Mutating a minibinder against artemin

Target, artemin from perching birds (Passeriformes): MLGDNVTTGSPGTAELTEDLLLRAERSPPGGKVRKGRKPSRSTRGRNCHIRNLMVKVRDLGLGFNSDEIVLFKYCSGSCHRARSNYDLTLGSLLRQQLITPGPQERVLSHPCCRPTRYEAVSFMDVENTWQTVEKLSAAECSCIG

Starting binder, a 67-residue helical minibinder: SSAEMEALFKRIAAALERYKGNPKAEAMLEHVRREGKKYKDIPALYRAQLFEILDVYETDPDFLKNQ

This is the structural model for those sequences.
Amino acid sequence: MLGDNVTTGSPGTAELTEDLLLRAERSPPGGKVRKGRKPSRSTRGRNCHIRNLMVKVRDLGLGFNSDEIVLFKYCSGSCHRARSNYDLTLGSLLRQQLITPGPQERVLSHPCCRPTRYEAVSFMDVENTWQTVEKLSAAECSCIG
Amino acid sequence: SSAEMEALFKRIAAALERYKGNPKAEAMLEHVRREGKKYKDIPALYRAQLFEILDVYETDPDFLKNQ
């Protein structure tokens, strides 16, 4: 009769990953899990924040004919640290399969990193007309929900 | 204003030196320089965008990794 216990000897050698740092928020306060976890400033860059991209107006998919390149700002990052008791409860029920979503059902157990403010973007088109596109870029990002 | 424009072009020149040898950055900073010379002939929103682009080149080291 083989009752094998799962071996837990994966010590992880110290370099924190983004997933490990995000999961550390869920650990009890004062945990001794620092052995594989060093605080890293790059981990804060994984939280919800604005990112910048220079993009051709023609690549925006809005049908403008312009030779210009504009700054597009978008929201990126994790919102796991902003989870409420609702999110944590929903996640637990999903893991326990007490909630079993259907094939086309999407269930999110965390807030989303989204714009809380937008800004317009202006550029000149090939006909020398100034165009302004309202709410094109993110002006401020936060975890919503 | 003339003082604001002088400050802008000094910042652009410093950024061009900082990114010397990076063709994408040089091309974009030269674009910002050319458009900045039009100052009074471009809309205020567009001028603000030029300053934002410059701010990104000065302060966002991860930006260029995604270009």
């Amino acid at each position: 009769m083989l009752g094998d216990n799962v071996t837990t000897g994966s010590p992880g050698t110290a370099e924190l990953t983004e997933d490990l740092l995000l999961r550390a928020e869920r650990s009890p306060p004062g945990g001794k899990v620092r052995k594989g976890r060093k605080p890293s400033r790059s981990t804060r860059g994984r939280n919800c924040h604005i990112r910048n991209l220079m993009v051709k107006v023609r690549d925006l998919g809005l049908g403008f004919n312009s030779d210009e390149i504009v700054l597009f700002k978008y929201c990126s990052g994790s919102c796991h640290r902003a989870r409420s008791n609702y999110d944590l409860t929903l996640g637990s029920l999903l893991r326990q399969q007490l909630i079993t979503p259907g094939p086309q059902e999407r269930v999110l157990s965390h807030p989303c990193c989204r714009p809380t403010r937008y800004e317009a973007v202006s550029f000149m088109d090939v006909e020398n007309t100034w165009q302004t596109v309202e709410k094109l870029s993110a002006a401020e990002c936060s975890c919503i929900g | 204003s003339s003082a604001e424009m002088e400050a802008l072009f000094k910042r652009i020149a410093a950024a061009l030196e900082r990114y010397k040898g990076n063709p994408k950055a040089e091309a974009m900073l030269e674009h910002v320089r050319r458009e900045g010379k039009k100052y009074k002939d471009i809309p205020a929103l567009y001028r603000a965008q030029l300053f934002e682009i410059l701010d990104v080149y000065e302060t966002d080291p991860d930006f260029l990794k995604n270009q």

The site lies mostly on artemin's strands. It includes the nonpolar M54, I69, L71 and W130, the stretch from A120 to S122, polar N52, and the charged E68, K73 and E119. The binder presents mainly helix 3, flanked by helices 2 and 4 and nearby loops. All structures here are computed, and each outcome is a prediction from the modelled interface rather than a measurement. Every mutant is built on and compared with the incumbent, the best design so far.

The first mutant is Y46M+D60N. Binder Y46, on helix 3, hydrogen-bonds to target E68 and packs against it and W130, while loop residue D60 hydrogen-bonds to target N52. The mutant is predicted to bind much more weakly, with no reliable placement on the target. Methionine lacks tyrosine's ring and hydroxyl, a plausible cost, but D60N may contribute.

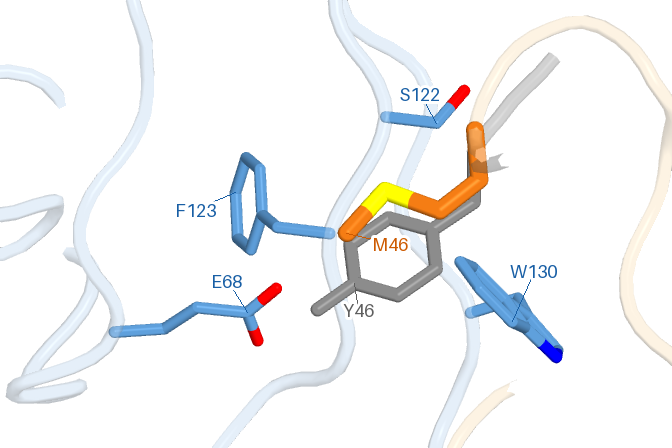
Y46M near target E68, S122, F123 and W130, with the old side chain gray, the new one orange and target residues blue. Dashes in these pictures mark polar contacts in a single prediction; the description keeps to bonds found in a majority of the models.

I53L alters a helix 3 residue resting on target M54. Predicted binding is weaker. Leucine still touches M54, and binder Y46 and F63 even add packing on target S122 and L71, so the contacts do not explain the loss.

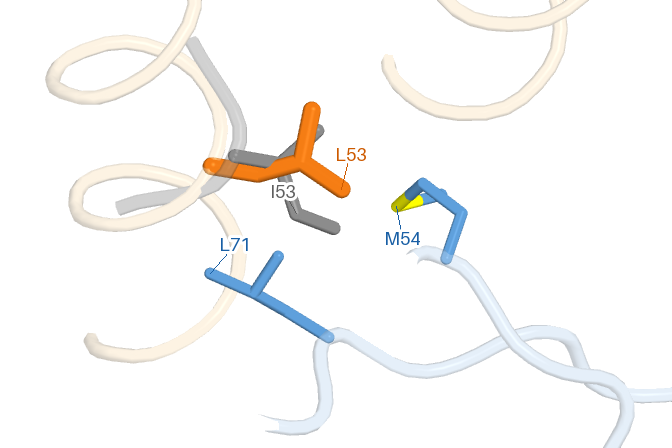
I53L beside target M54 and L71.

In I42D+Q49F, the binder's loop isoleucine lies against target W130, and its helix 3 glutamine packs on target V121 and S122 and hydrogen-bonds to the S122 backbone. The pair is predicted to bind far more weakly, and its position is uncertain. A charge against tryptophan or a ring unable to make the backbone bond could each be responsible.

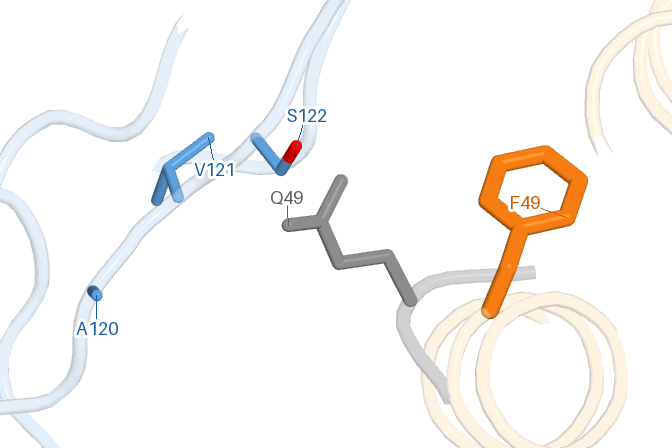
Q49F, laid onto the earlier design's pose, with target A120, V121 and S122.

E52R reverses a charge on helix 3, where the glutamate forms a salt bridge with target K73 but sits close to target E119. Predicted binding is about the same. Arginine pairs with E119 and now faces the like charge of K73, apparently exchanging one balance of attraction and repulsion for another.

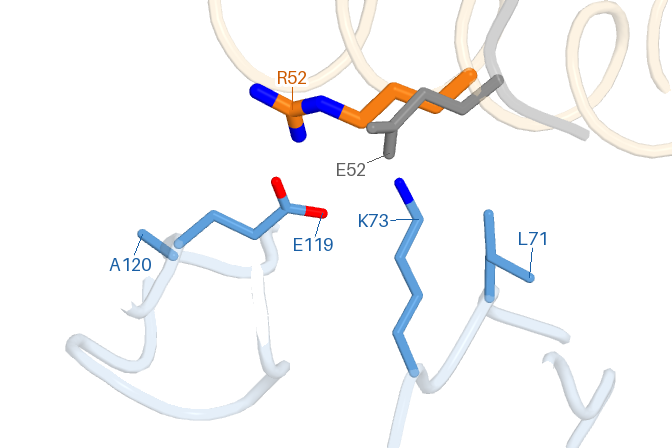
E52R among target L71, K73, E119 and A120.

Y46P+E52L+N66V replaces the tyrosine on target E68 and W130, the glutamate paired with target K73, and a helix 4 asparagine that grazes target R51 and L53. Much weaker binding is predicted, without a dependable pose. Proline removes the ring and can distort a helix, making it a suspect, though not an isolated one.

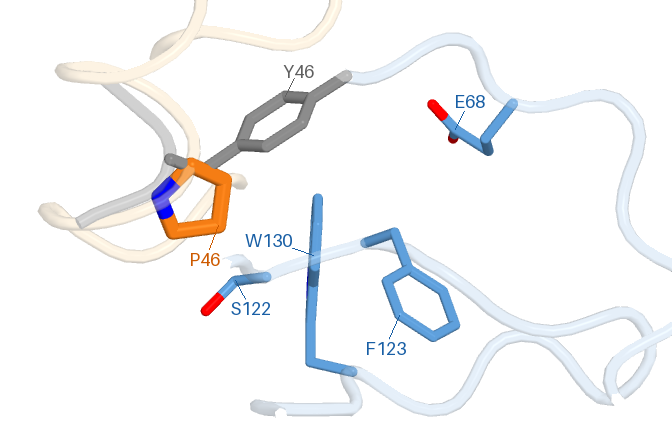
Y46P with target E68, S122, F123 and W130.

Next is H31Y+F63W. Binder H31, on helix 2, only brushes target E68 and I69, and F63, on helix 4, packs on target N52 and M54. This mutant is predicted to bind more tightly and becomes the incumbent. Y31 packs on E68 and I69 and hydrogen-bonds to the I69 backbone, while W63 keeps M54. Binder V56 and Y57 also reach M54, and N66 meets target R51. Tyrosine's longer reach is an attractive explanation, but the two mutations share the result.

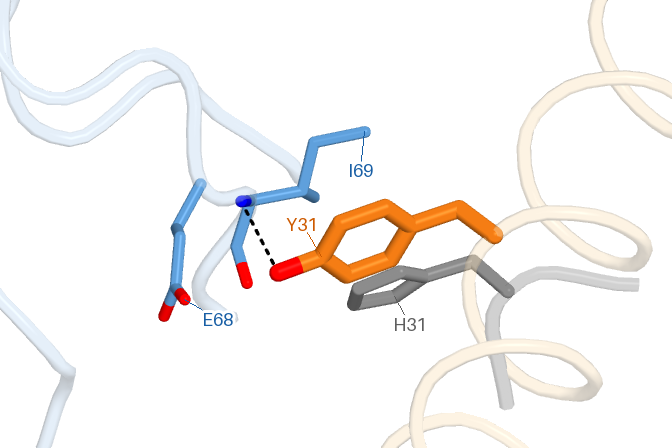
H31Y beside target E68 and I69.

V32L enlarges a helix 2 residue that has no consistent contact with artemin. The prediction is essentially unchanged, and V32 stays. Leucine also makes no steady contact. Binder Y39 picks up target E68, M124 and W130, perhaps offset by contacts lost at binder Y31, D60 and N66.

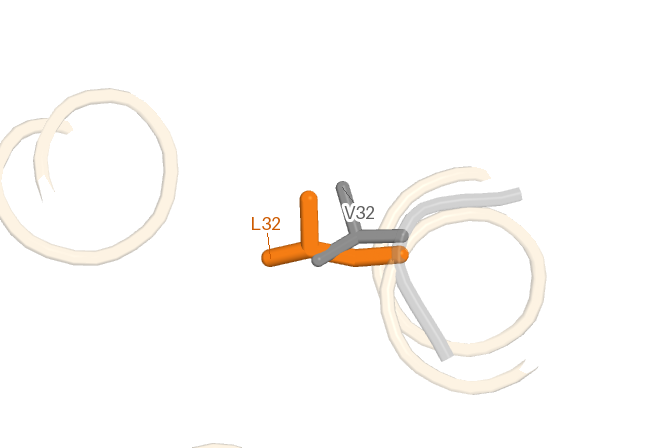
V32L, with no target residue close enough to draw.

E35M replaces a helix 2 glutamate that sits near the like charge of target E68. Tighter binding is predicted, and the mutation is carried forward. Methionine packs on E68, and binder Y39 hydrogen-bonds to E68 and packs on target M124 and W130, although Y31, V56 and Y57 lose some packing. The same Y39 contacts appeared with V32L without a net benefit, so relief of charge repulsion is the likelier cause.

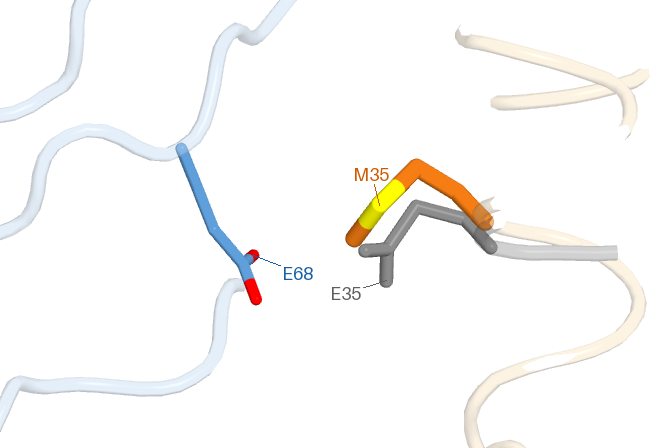
E35M next to target E68.

Y46W+I53V changes two helix 3 residues: the tyrosine now packs on target F123 and W130, the isoleucine on target M54 and L71. The mutant is predicted to bind far more weakly and finds no trustworthy pose. Tryptophan may fit the tyrosine's space poorly, or valine may leave a gap.

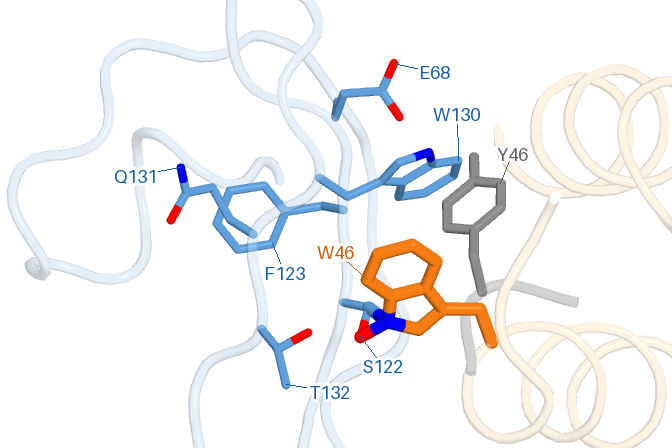
Y46W with target E68, S122, F123, W130, Q131 and T132.

E52Q neutralizes the binder glutamate lying between target K73 and E119. It makes little difference to predicted binding, and the incumbent stands. Glutamine only skims L71, K73 and E119. As with arginine, the result suggests that the salt bridge and the repulsion roughly cancel.

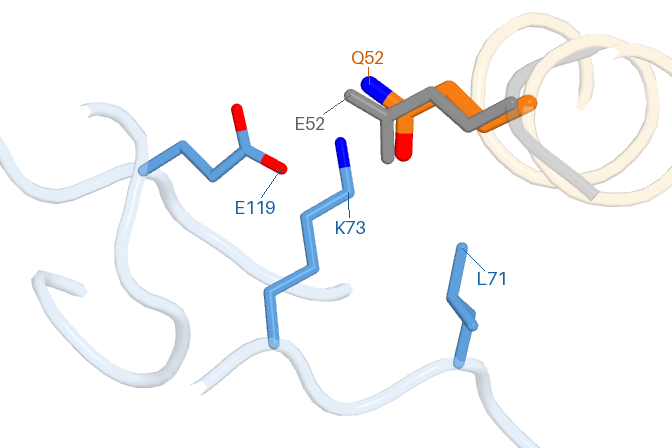
E52Q near target L71, K73 and E119.

Y46H puts a smaller, more polar ring in place of the tyrosine on target F123 and W130. Predicted binding is much weaker. Histidine keeps W130 and hydrogen-bonds to the side chain and backbone of target S122, but leaves F123. Binder M35 also loses its packing on target E68, and Y39 its bond to E68 and packing on M124. This single mutation suggests that new hydrogen bonds cannot replace the tyrosine's fit, which may also support its neighbours.

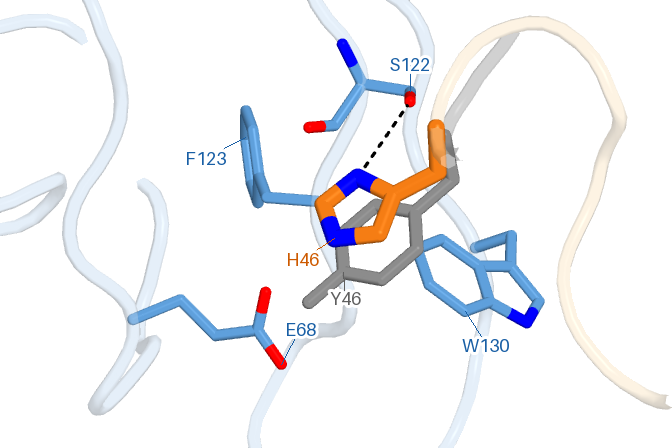
Y46H with target E68, S122, F123 and W130.

In L45R+E52I+N66A, the helix 3 leucine covers target A120, V121 and S122, the glutamate pairs with target K73, and the asparagine lightly touches target R51, N52 and L53. The combination is predicted to bind far more weakly. R45 loses V121, I52 packs on L71, and A66 barely reaches R51. Arginine may suit the leucine's largely nonpolar patch poorly, but the blame cannot be separated.

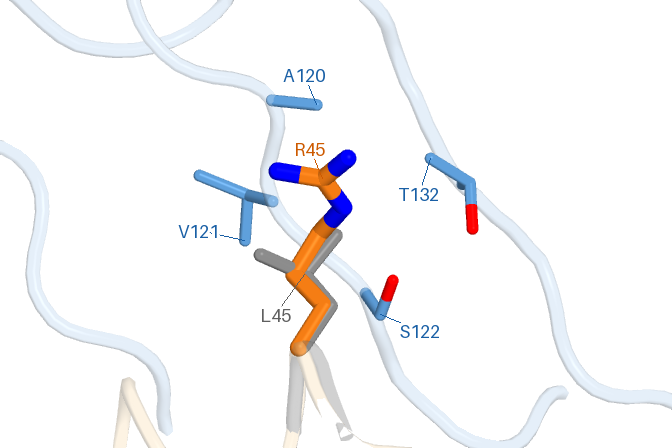
L45R by target A120, V121, S122 and T132.

I42M+E52Q+W63F follows. Binder I42 no longer touches the target steadily, E52 still bridges to K73 near E119, and W63 packs on target N52, M54 and L71. This mutant is predicted to bind more tightly and takes over as incumbent. M42 reaches W130, Q52 makes only glancing contact, and F63 packs on N52, L53 and M54. Since E52Q alone was neutral, the gain probably involves the flexible methionine, the restored phenylalanine or both.

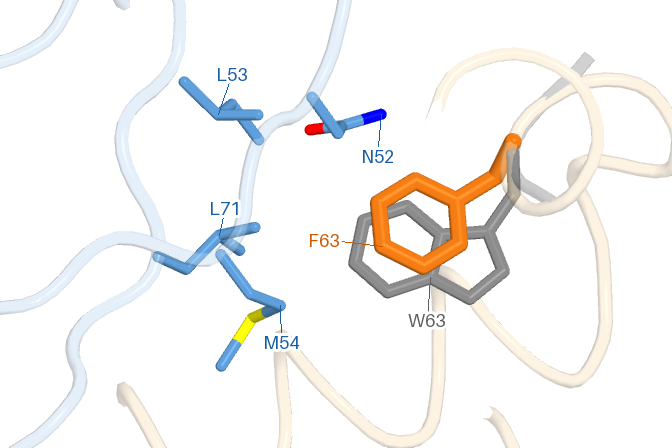
W63F against target N52, L53, M54 and L71.

Q49I+D60F+F63Y replaces the binder's hydrogen-bonding partners for the S122 backbone and N52, along with the ring on target N52, L53 and M54. Predicted binding weakens greatly, and no convincing pose emerges. Neither isoleucine nor phenylalanine has a side chain that can keep those bonds, which may matter, as may the added hydroxyl at 63.

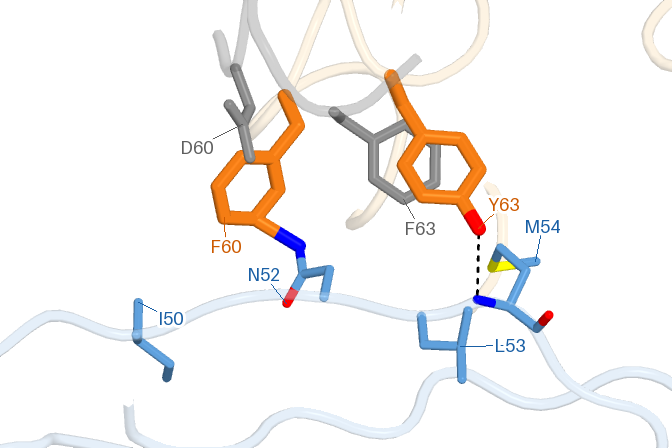
F63Y and D60F near target I50, N52, L53 and M54.

In M28A+Y46I+D60T, the helix 2 methionine packs on target M54 and I69, the tyrosine on S122, F123 and W130, and the aspartate bonds to N52. The prediction is for much weaker binding. The binder shifts: A28 keeps its partners, I46 loses F123, T60 has no steady contact, and Y31 trades its I69 backbone bond for one to E68. Smaller side chains may seat the binder less well, though none is singled out.

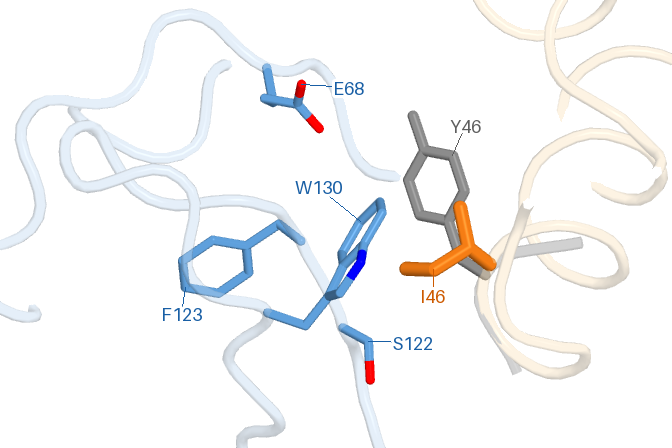
Y46I with target E68, S122, F123 and W130.

M42W+Q52E changes the loop methionine on target W130 and the glutamine skimming target L71, K73 and E119. The mutant is predicted to bind more weakly. W42 hardly touches W130, E52 regains both the K73 salt bridge and the E119 repulsion, and binder M35 leaves E68. Glutamate and glutamine were interchangeable earlier, so suspicion falls on the bulky, rigid tryptophan.

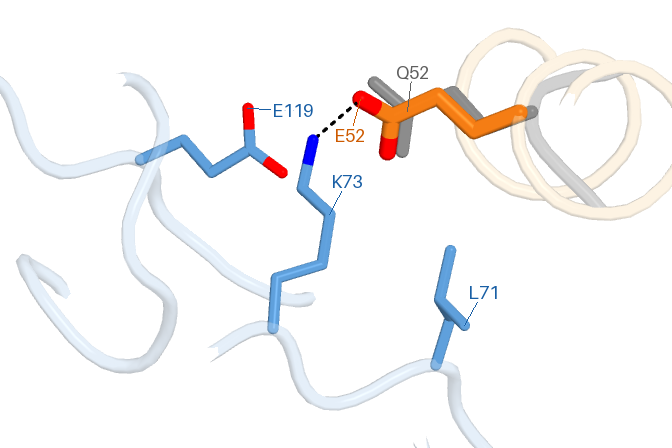
Q52E among target L71, K73 and E119.

Y39F+Y46S alters two binder tyrosines. Y39, in a loop, hydrogen-bonds to target E68 and packs on E68, M124 and W130, while Y46 lies on S122, F123 and W130. Far weaker binding is predicted. F39 has no lasting contact, S46 keeps W130 and bonds to the S122 backbone but loses F123, and binder Q49 moves its backbone bond from S122 to L71. The hydroxyl may anchor residue 39, although losing Y46 could be enough on its own.

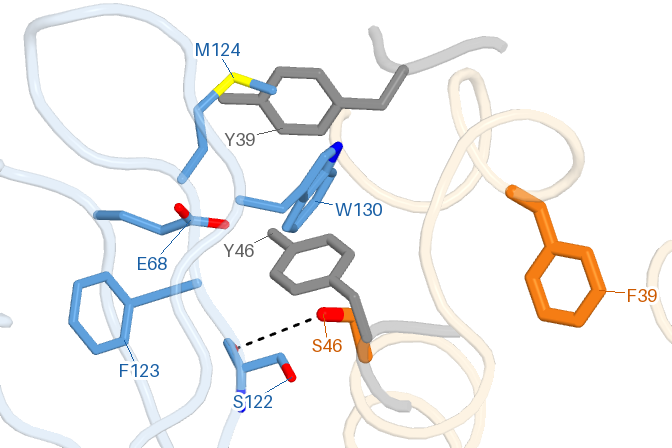
Y46S and Y39F with target E68, S122, F123, M124 and W130.

K10A+Y39M+Q52E combines changes to a helix 1 lysine with no steady target contact, the tyrosine on target E68, M124 and W130, and the glutamine near K73. It is predicted to bind much more weakly. Neither A10 nor M39 engages the target, and E52 bridges to K73. Binder Y31 and Y46 now bond to E68, evidently without compensating. Losing Y39 is the likeliest cause, though an indirect effect of K10A remains possible.

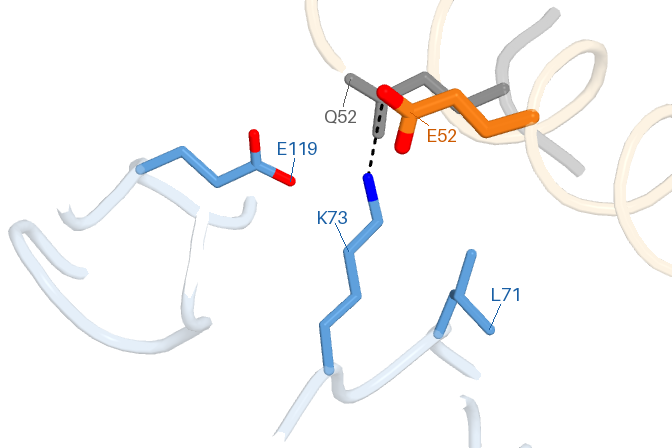
Q52E beside target L71, K73 and E119.

M28R+I53V replaces the binder methionine on target M54 and I69 and the isoleucine on M54 and L71. Predicted binding holds about level, and the incumbent remains. Both new residues keep those partners, arginine presumably through its aliphatic stem, and Y31 replaces M35 in packing on E68. Valine's acceptance here points to Y46W as the main problem in the earlier pair.

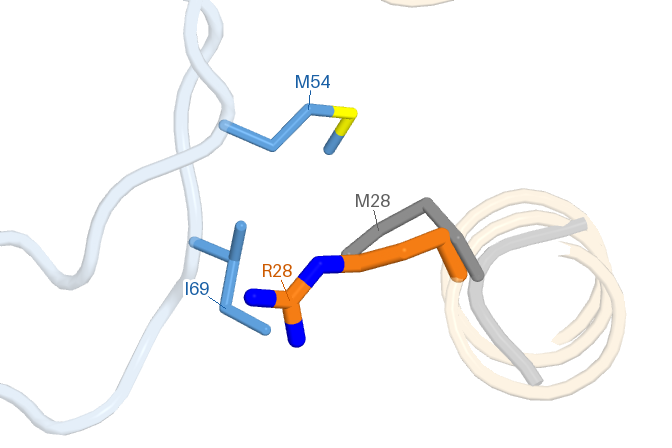
M28R against target M54 and I69.

The best design overall carries H31Y+E35M+I42M+E52Q, with position 63 back at phenylalanine. It is predicted to bind far more tightly than the start, with a confidently modelled interface.

Final binder: SSAEMEALFKRIAAALERYKGNPKAEAMLEYVRRMGKKYKDMPALYRAQLFQILDVYETDPDFLKNQ

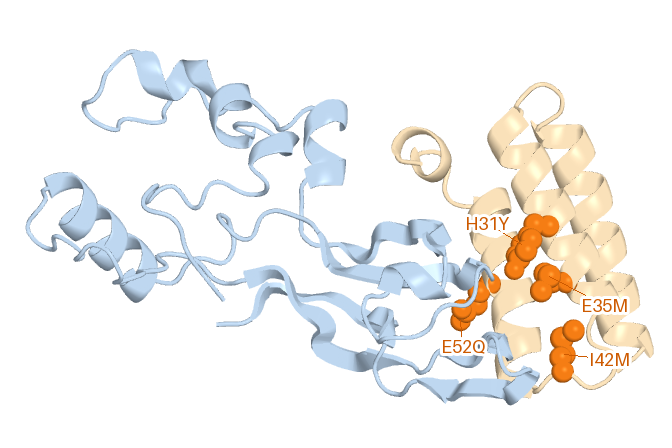
The final complex, target pale blue and binder pale orange, with side chains that differ from the start as orange spheres.

The predictions favor a binder that covers target F123, M124 and W130 with tyrosines at 46 and 39, the latter also bonding to E68. Every mutant replacing Y46 fares far worse, including histidine alone, while the evidence for Y39 comes from combinations. Near target E68, they favor uncharged methionine at 35 over glutamate. The best design also has tyrosine at 31 reaching the I69 backbone and methionine at 42 on W130, though neither is tested alone.

Around target M54, I69 and L71, the models favor nonpolar packing: methionine or arginine's long stem at 28, isoleucine or possibly valine at 53, and an aromatic ring at 63. L45 on target V121 and the hydrogen bonds from Q49 to the S122 backbone and D60 to N52 look worth keeping, as combinations that replace them do poorly. Position 52, between opposite target charges, accepts glutamate, glutamine or arginine. The predictions argue against an acid at 35, leucine at 53, replacing either central tyrosine and, less certainly, aspartate or tryptophan at 42.